A glutamate projects from a helix of this bacterial CBS domain-containing protein, in a site it shares with an arginine and several leucines. The binder is a nanobody, numbered sequentially along its chain, as is the target. Computation, not measurement, supplies every structure and binding effect described here.

Target sequence: MIERAIETEDIRALGLGAPITVRTDATLQEVVETLQARHIGCVLVVDPDGKLAGIFTERDLLTKVALRSLDWSKERVADFMTRDPETLRPEDRIAWALKLMHVGGYRHVPLTDADGRPVGVISVKDIVDYIVDLFPSPVLNLPPEPHQTAFSDGESGGEG

Starting nanobody: QVQLVESGGGLVQAGGSLRLSCVVSGSDLSGYLPGWYRQAPGKQRELVAAIDTEDVADYVDSVKGRFTISKDNAKKTVYLQMNSLKPEDTADYFCNLVARGGKGQSVWGQGTQVTVSS

Backbone model:
Amino acid sequence: MIERAIETEDIRALGLGAPITVRTDATLQEVVETLQARHIGCVLVVDPDGKLAGIFTERDLLTKVALRSLDWSKERVADFMTRDPETLRPEDRIAWALKLMHVGGYRHVPLTDADGRPVGVISVKDIVDYIVDLFPSPVLNLPPEPHQTAFSDGESGGEG
Amino acid sequence: QVQLVESGGGLVQAGGSLRLSCVVSGSDLSGYLPGWYRQAPGKQRELVAAIDTEDVADYVDSVKGRFTISKDNAKKTVYLQMNSLKPEDTADYFCNLVARGGKGQSVWGQGTQVTVSS
């Protein structure tokens, strides 16, 4: 049941909202303030035409920025973002998002329309929330030691 | 001003365990992304583990399944539980808080040495 839903339903079933975007010339200070104010873990970076240019995440902040002595009010997000990230369309299947996240090590996947404009971001948490909503009673009653297989006999959904 | 004091390092045999603590003074943990970093001799400092805005832990691949980062907001403390230690884990370990608002500053501790003998 979980495996079938993940393989057959498209990303629109996750009910994702509009992405938070910044321009390529935004400073690191502006981006970090946006992450905090919006309570989000990433922003999508758009070029002057509104097309996706990159993604900047809290992981980029922790791995690329925190180690350096930088003036965040002068540094541009475009110098630290992941350029040309792999993307999906909202009509792509949820299973493709899981595949990209597992194989590519991504925790966020941008969604674009046919013109390359951002229309959403899918996260690992969004997929977990979707799975929980499929089987709320069995998941909510799991024992306190989460190392056992929780979701299926086939280990679909990537239990770690 | 915000200050970080690490403790819990030392000498341990391969396969052993240590628990690092990072006590924060001058602020609570809210508004920060806490992390543990390490620097082996002659190497660049690298991220080991961090907790994001959604309280989800992230780890470098070499420590996944062996190390666990956690925090206690009431005690203003960030922990790193290190199990199944290997000689390649030998390094100075540093606690870091990245401010998410205001001036966007990183705050570092002085570090605690971990040595894993074979």
């Amino acid at each position: 049941m979980i495996e079938r839903a993940i393989e057959t339903e498209d990303i629109r079933a996750l009910g994702l909202g509009a992405p938070i975007t910044v321009r390529t010339d935004a400073t690191l200070q502006e981006v970090v303030e946006t992450l905090q104010a919006r309570h989000i873990g990433c922003v999508l970076v758009v070029d002057p035409d509104g097309k996706l240019a990159g993604i900047f995440t809290e992981r980029d902040l922790l791995t690329k920025v925190a180690l350096r002595s930088l003036d965040w009010s002068k540094e541009r997000v475009a110098d630290f973002m992941t350029r040309d990230p792999e993307t999906l369309r909202p009509e792509d299947r949820i299973a493709w998002a899981l595949k990209l996240m597992h194989v590519g090590g991504y925790r966020h996947v941008p969604l674009t329309d046919a013109d390359g404009r951002p229309v959403g971001v899918i996260s690992v948490k969004d997929i977990v929330d979707y799975i929980v909503d499929l089987f709320p009673s069995p998941v909510l009653n799991l024992p306190p030691e989460p190392h056992q297989t929780a979701f299926s006999d086939g280990e679909s959904g990537g239990e770690g | 001003q915000v200050q970080l004091v690490e403790s819990g390092g030392g000498l341990v045999q391969a396969g052993g365990s240590l628990r690092l603590s990072c006590v924060v003074s001058g602020s609570d943990l809210s508004g920060y992304l806490p992390g543990w970093y390490r620097q082996a001799p002659g190497k660049q400092r690298e991220l080991v583990a961090a907790i994001d805005t959604e309280d989800v832990a992230d780890y470098v691949d070499s420590v996944k399944g062996r190390f666990t980062i956690s925090k206690d907001n009431a005690k203003k403390t960030v922990y790193l539980q290190m199990n199944s230690l290997k000689p390649e884990d030998t390094a100075d370990y540093f606690c870091n808080l990245v401010a998410r608002g205001g001036k966007g500053q990183s705050v570092w501790g002085q570090g605690t040495q971990v040595t894993v003998s074979s």

That glutamate is the target's Glu58, approached by all three CDR loops of the starting nanobody, while the framework rests on the target's Leu62, Thr63 and Leu67. Each design modifies the current lead, initially the starting nanobody, and is compared with it.

## Design 1: Leu33Met

Leu33Met, in CDR1, leaves the score about level. Leucine lies against the target's Glu58, and the longer, flexible methionine also reaches Leu61 and Leu62. The added contact brings no evident benefit, and the replacement is not kept.

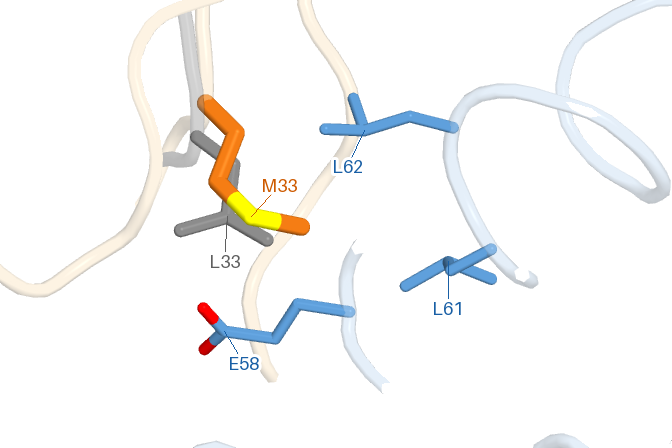
Leu33Met beside target Glu58, Leu61 and Leu62, with the old side chain gray, the new one orange and the target blue. In every panel, a dashed line is a polar contact in that particular model; the text follows the consensus of the predictions, so the two can differ.

## Design 2: Asp52Glu and Val98Asp

With Asp52Glu in CDR2 and Val98Asp in CDR3, the design scores far below the current lead. Asp52 forms a salt bridge with the target's Arg107, and Val98 nestles against its Leu61 and Trp72. The variant cannot be placed reliably. Burying a charge at position 98 may be costly, but either replacement could be responsible.

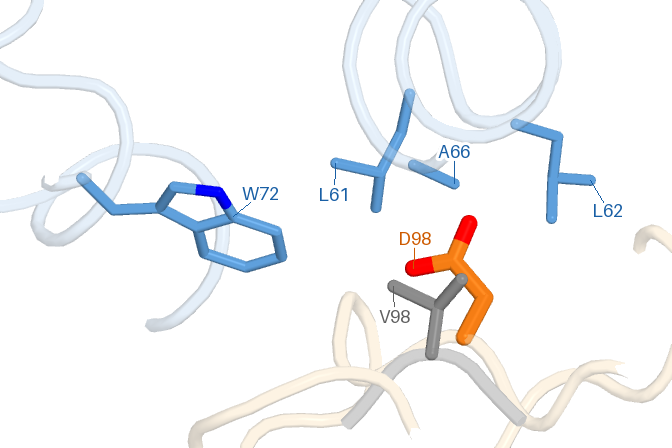
Val98Asp overlaid on the earlier pose, near target Leu61, Leu62, Ala66 and Trp72.

## Design 3: Glu54Asp and Gly102Gln

Glu54Asp in CDR2 and Gly102Gln in CDR3 make little difference to predicted binding. Position 54 loses a glancing contact with the target's Lys125, and position 102 goes from a backbone hydrogen bond with its Gln29 to merely brushing it. Neither contact seems essential, and the lead stands.

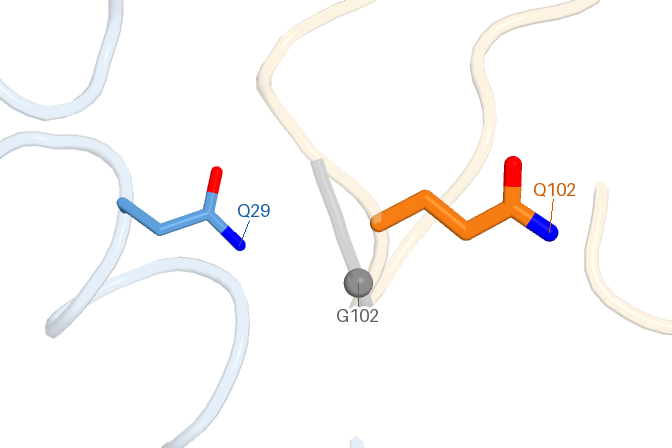
Gly102Gln beside target Gln29.

## Design 4: Arg100Pro and Ser106Gly

Two CDR3 replacements, Arg100Pro and Ser106Gly, give a poorer predicted binder. Arg100 pairs with the target's Glu58, hydrogen-bonds to its Leu35 backbone and lies along Gln36, whereas proline only grazes Gln36. Glycine lacks the hydroxyl that bonds to the target's Ala66 backbone. Either loss could matter, as could altered loop flexibility.

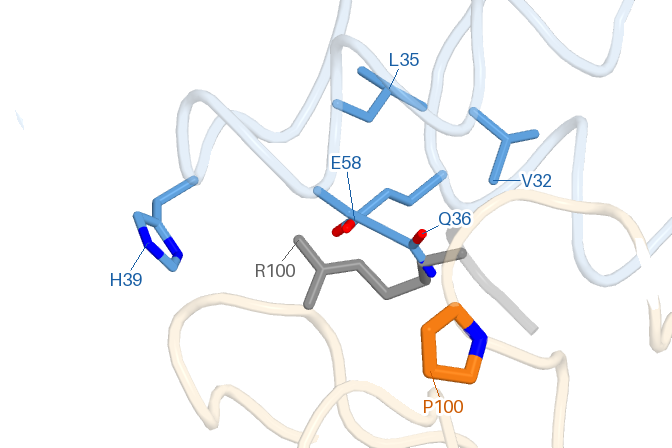
Arg100Pro near target Val32, Leu35, Gln36, His39 and Glu58.

## Design 5: Asp52Val

Asp52Val is predicted to weaken binding greatly. Valine removes a negative charge from beside the target's Glu58, but cannot pair with Arg107, and no dependable pose emerges. A branched, nonpolar group appears ill suited to these charged surroundings.

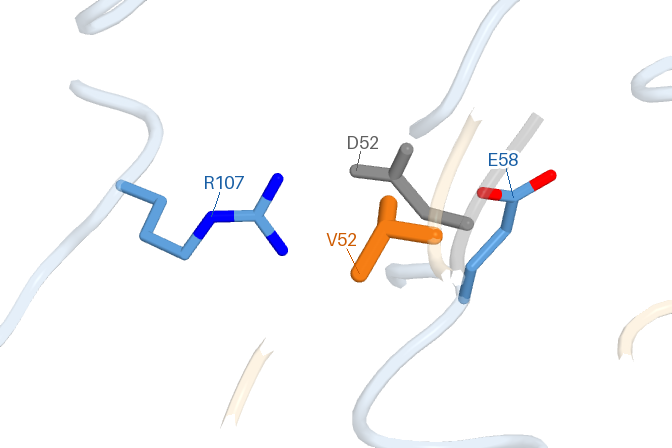
Asp52Val overlaid on the earlier pose, with target Glu58 and Arg107.

## Design 6: Thr53Phe and Gly104Ser

Thr53Phe in CDR2 and Gly104Ser in CDR3 score on a par with the current lead. Phenylalanine gives up threonine's side-chain hydrogen bond to the target's Glu58, keeps the backbone one, and covers Leu35, Gln36 and Glu58. Ser104 gains a backbone hydrogen bond to the target's Trp72. The binder loses Arg100's salt bridge and gains one at Asp58, so the effects may cancel. Neither replacement is retained.

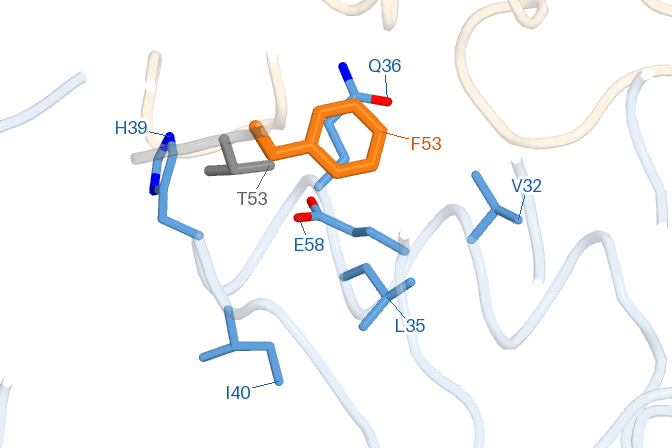
Thr53Phe among target Val32, Leu35, Gln36, His39, Ile40 and Glu58.

## Design 7: Leu33Ile and Arg100His

The modelled interaction is essentially unchanged by Leu33Ile and Arg100His, and the lead stays. Isoleucine adds contact with the target's Leu62. Histidine leans on and hydrogen-bonds to its Gln36, without arginine's links to Leu35 and Glu58, which suggests that these are dispensable.

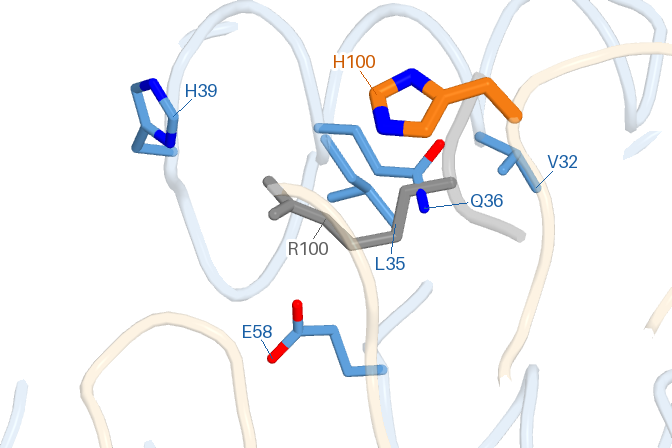
Arg100His near target Val32, Leu35, Gln36, His39 and Glu58.

## Design 8: Thr53Tyr and Gly104Glu

Thr53Tyr with Gly104Glu scores neither above nor below the current lead, which remains in place. Like phenylalanine, tyrosine trades a side-chain hydrogen bond for packing against the target's Leu35, Gln36 and Glu58. Position 104 loses its faint contact with the target's Trp72. There is apparently room for a ring at position 53.

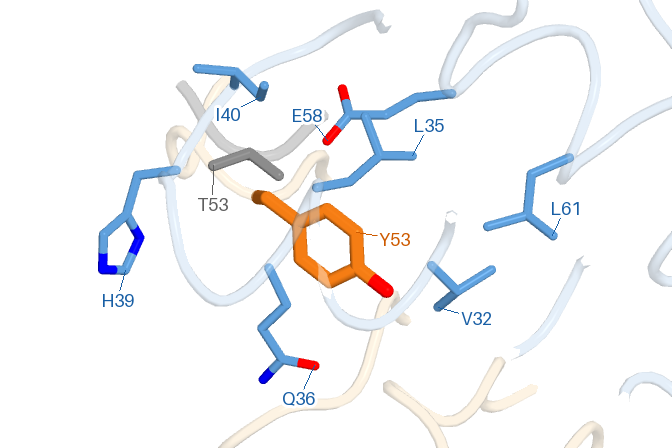
Thr53Tyr among target Val32, Leu35, Gln36, His39, Ile40, Glu58 and Leu61.

## Design 9: Asp52Leu

Asp52Leu is far inferior by the score. The salt bridge to the target's Arg107 becomes impossible, and the pose is again uncertain. Since leucine resembles aspartate in shape, lost polarity is a plausible cause.

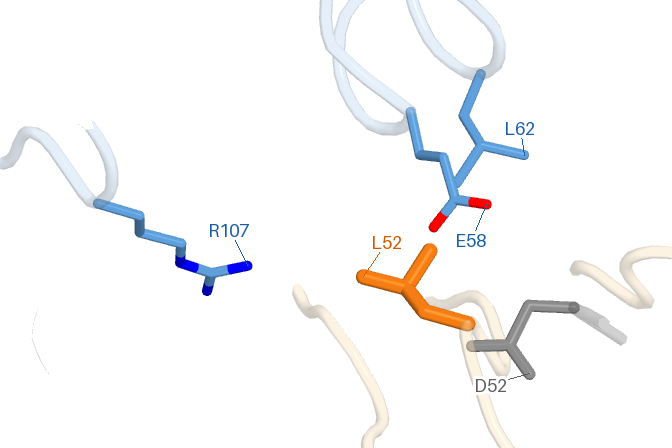
Asp52Leu near target Glu58, Leu62 and Arg107.

## Design 10: Asp58Asn and Gly101Ala

With Asp58Asn in CDR2 and Gly101Ala in CDR3, the modelled interaction gets weaker. The binder's salt bridge with the target's Arg59 becomes a hydrogen bond. Alanine keeps glycine's backbone bond to the target's Gln36 and adds packing, but the nanobody shifts and its Arg100 parts from Glu58. Lost charge pairing or crowding by the new methyl could be the reason.

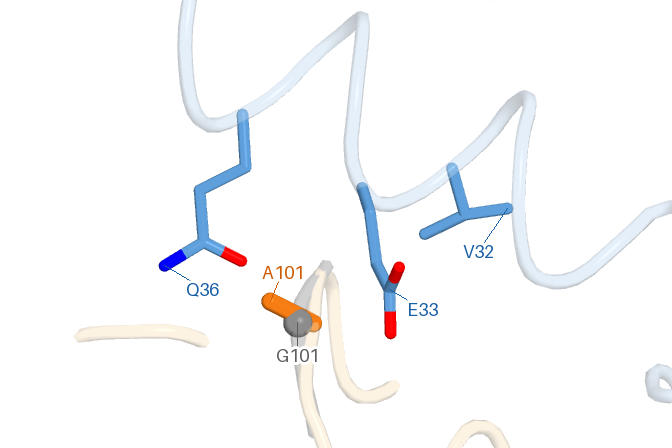
Gly101Ala beside target Val32, Glu33 and Gln36.

## Design 11: Leu33Met and Thr53Phe

Combining Leu33Met and Thr53Phe yields a better predicted binder, which becomes the current lead. Methionine extends from the target's Glu58 to Leu61 and Leu62, while phenylalanine, replacing threonine's hydroxyl bond, spreads over Val32, Leu35, Gln36, Glu58 and Leu61. The binder's Gly31 gains a backbone hydrogen bond to Gln36, though Asp52 and Arg100 lose their salt bridges. Neither replacement brought a gain in its earlier design, so they may cooperate in covering one hydrophobic patch.

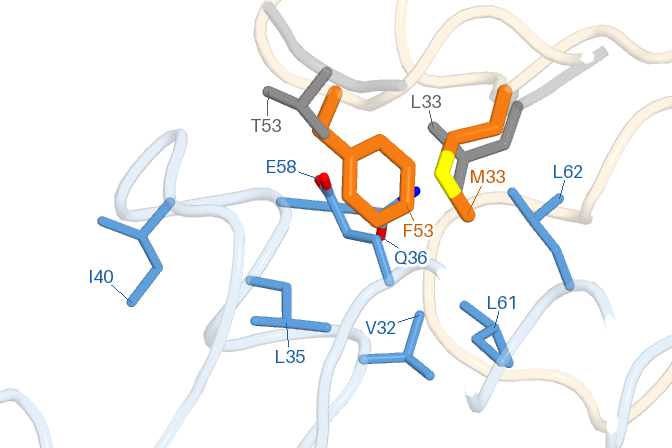
Thr53Phe and Leu33Met against target Val32, Leu35, Gln36, Ile40, Glu58, Leu61 and Leu62.

## Design 12: Phe53Thr and Gly101Asn

Phe53Thr and Gly101Asn score below the new lead. Threonine hydrogen-bonds to the target's Glu58 but vacates the rest of the ring's patch, and asparagine loses the backbone bond to Gln36. The pose moves, and the restored salt bridge between the binder's Asp52 and Arg107 evidently does not compensate.

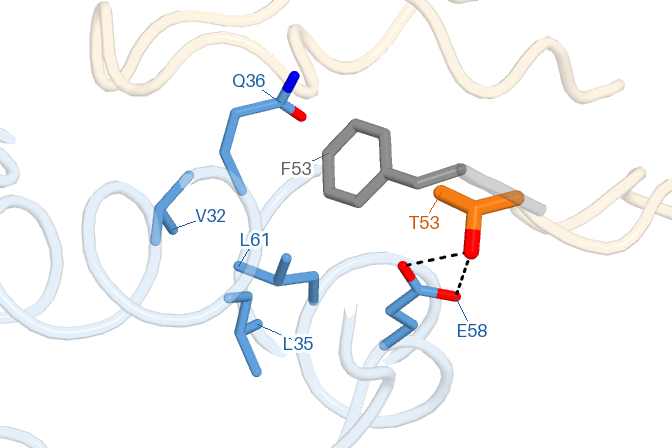
Phe53Thr near target Val32, Leu35, Gln36, Glu58 and Leu61.

## Design 13: Asp28Thr and Arg100Val

Asp28Thr in CDR1 and Arg100Val are together predicted to strengthen binding, and both are carried forward. Position 28 makes no lasting contact with the target before or after. Arg100 now only rests on the target's Gln36, whereas valine fits against both Glu33 and Gln36. A compact side chain may suit this helix face, although an indirect effect of Thr28 cannot be excluded.

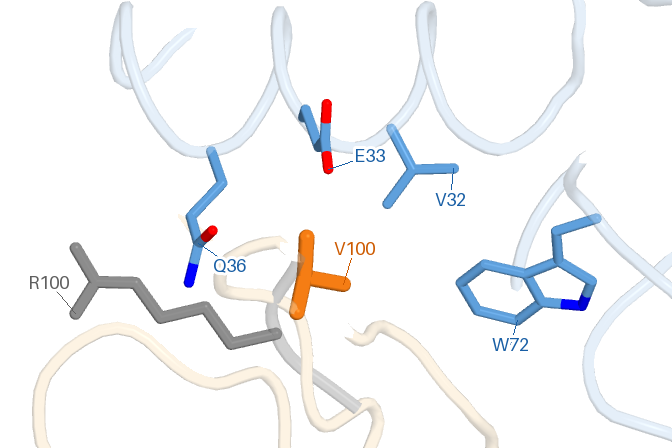
Arg100Val near target Val32, Glu33, Gln36 and Trp72.

## Design 14: Tyr32Gly and Phe53Lys

Tyr32Gly in CDR1 and Phe53Lys make a much poorer predicted binder. Glycine loses tyrosine's slight contact with the target's Gln36. Lysine forms a salt bridge with Glu58 but abandons the target's Val32, Leu35 and Gln36, and the nanobody shifts. The missing packing probably contributes, and glycine may also loosen CDR1.

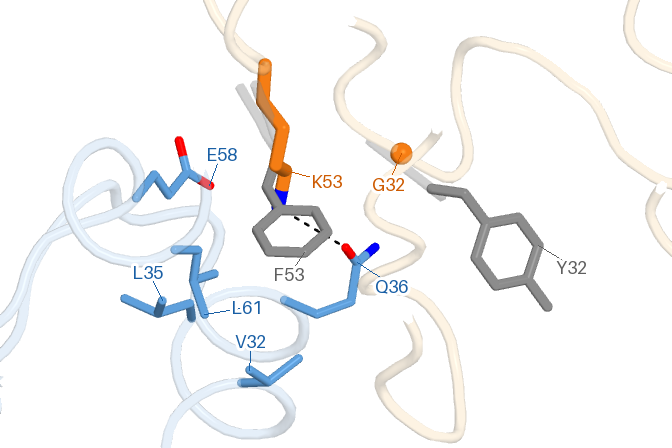
Phe53Lys and Tyr32Gly near target Val32, Leu35, Gln36, Glu58 and Leu61.

## Design 15: Phe53Arg

Phe53Arg alone scores far below the current lead. Arginine pairs with the target's Glu58 and hydrogen-bonds to Gln36 and the backbones of Leu35 and Ile40. Yet the ring's broad packing is gone, and the shifted pose draws the binder's Leu47 off Leu62 and Thr63. Polar bonds seem a poor substitute for an aromatic surface here.

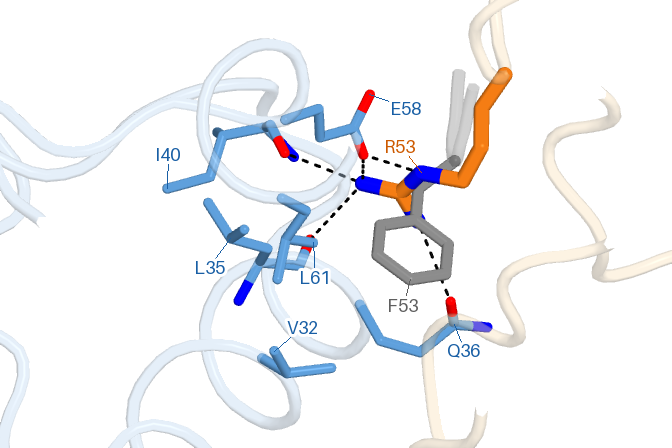
Phe53Arg among target Val32, Leu35, Gln36, Ile40, Glu58 and Leu61.

## Design 16: Asp52Asn

Asp52Asn is superior by the score and becomes the current lead. Aspartate, no longer paired with the target's Arg107, presses against the like-charged Glu58. Asparagine keeps that packing and donates a hydrogen bond, presumably turning repulsion into attraction. Unlike valine or leucine, it preserves both size and polarity.

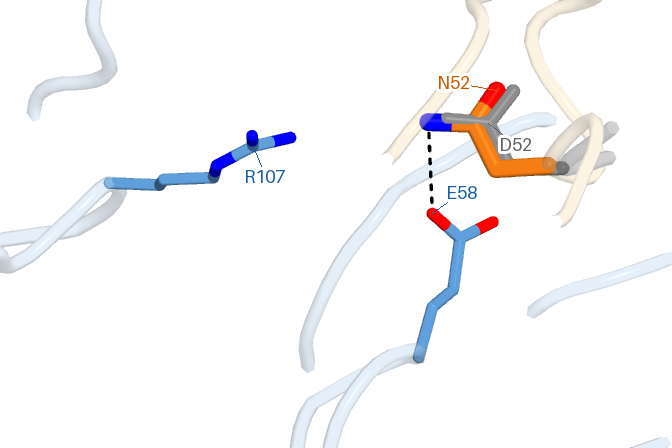
Asp52Asn with target Glu58 and Arg107.

## Design 17: Glu54Leu and Tyr59Glu

The modelled interaction weakens with Glu54Leu and Tyr59Glu, both in CDR2. Leucine removes another negative charge near the target's Glu58, but touches only His39, where glutamate also reaches Ile40. The binder's position 59 loses its backbone hydrogen bond to the target's Arg59. These losses may outweigh any relief of repulsion.

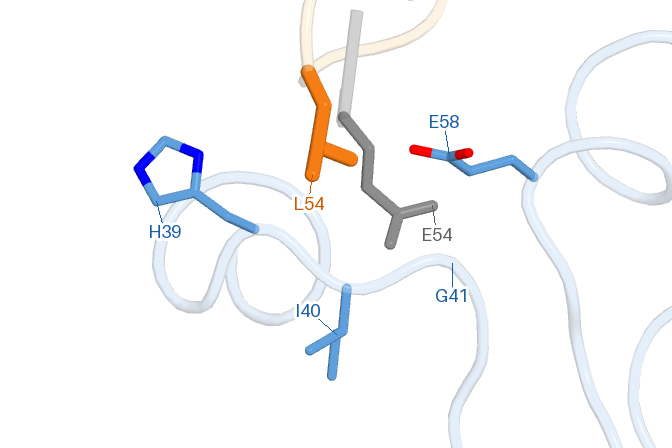
Glu54Leu near target His39, Ile40, Gly41 and Glu58.

## What the predictions favor

Design 16 is the best overall, carrying Asp28Thr, Leu33Met, Asp52Asn, Thr53Phe and Arg100Val. It scores far above the starting nanobody, and its interface is modelled with confidence.

Final nanobody: QVQLVESGGGLVQAGGSLRLSCVVSGSTLSGYMPGWYRQAPGKQRELVAAINFEDVADYVDSVKGRFTISKDNAKKTVYLQMNSLKPEDTADYFCNLVAVGGKGQSVWGQGTQVTVSS

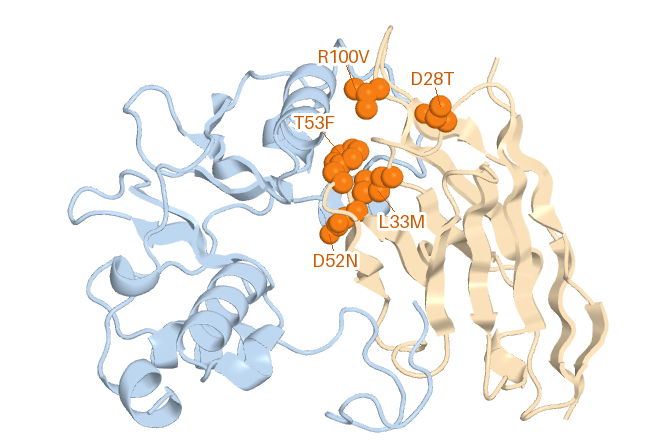
The final complex, with the target pale blue, the binder pale orange and side chains that differ from the start as orange spheres.

The predictions favor covering the nonpolar surface around the target's Glu58, with phenylalanine at binder position 53 and methionine at 33, and meeting Glu58 itself with a short, neutral hydrogen-bond donor at 52. A compact valine suits position 100. The best design also keeps the binder's Asp58 paired with Arg59 and Arg107, Val98 on Trp72, and framework residues Tyr37, Arg45, Leu47 and Trp108 against the stretch spanning Leu62 to Leu67.

The clearest things to avoid are aliphatic side chains at position 52 and a positive charge in place of the ring at 53, even one that forms a salt bridge. More tentatively, because they are tested only in pairs, the predictions discourage a charge at 98, proline at 100 and anything larger than glycine at 101.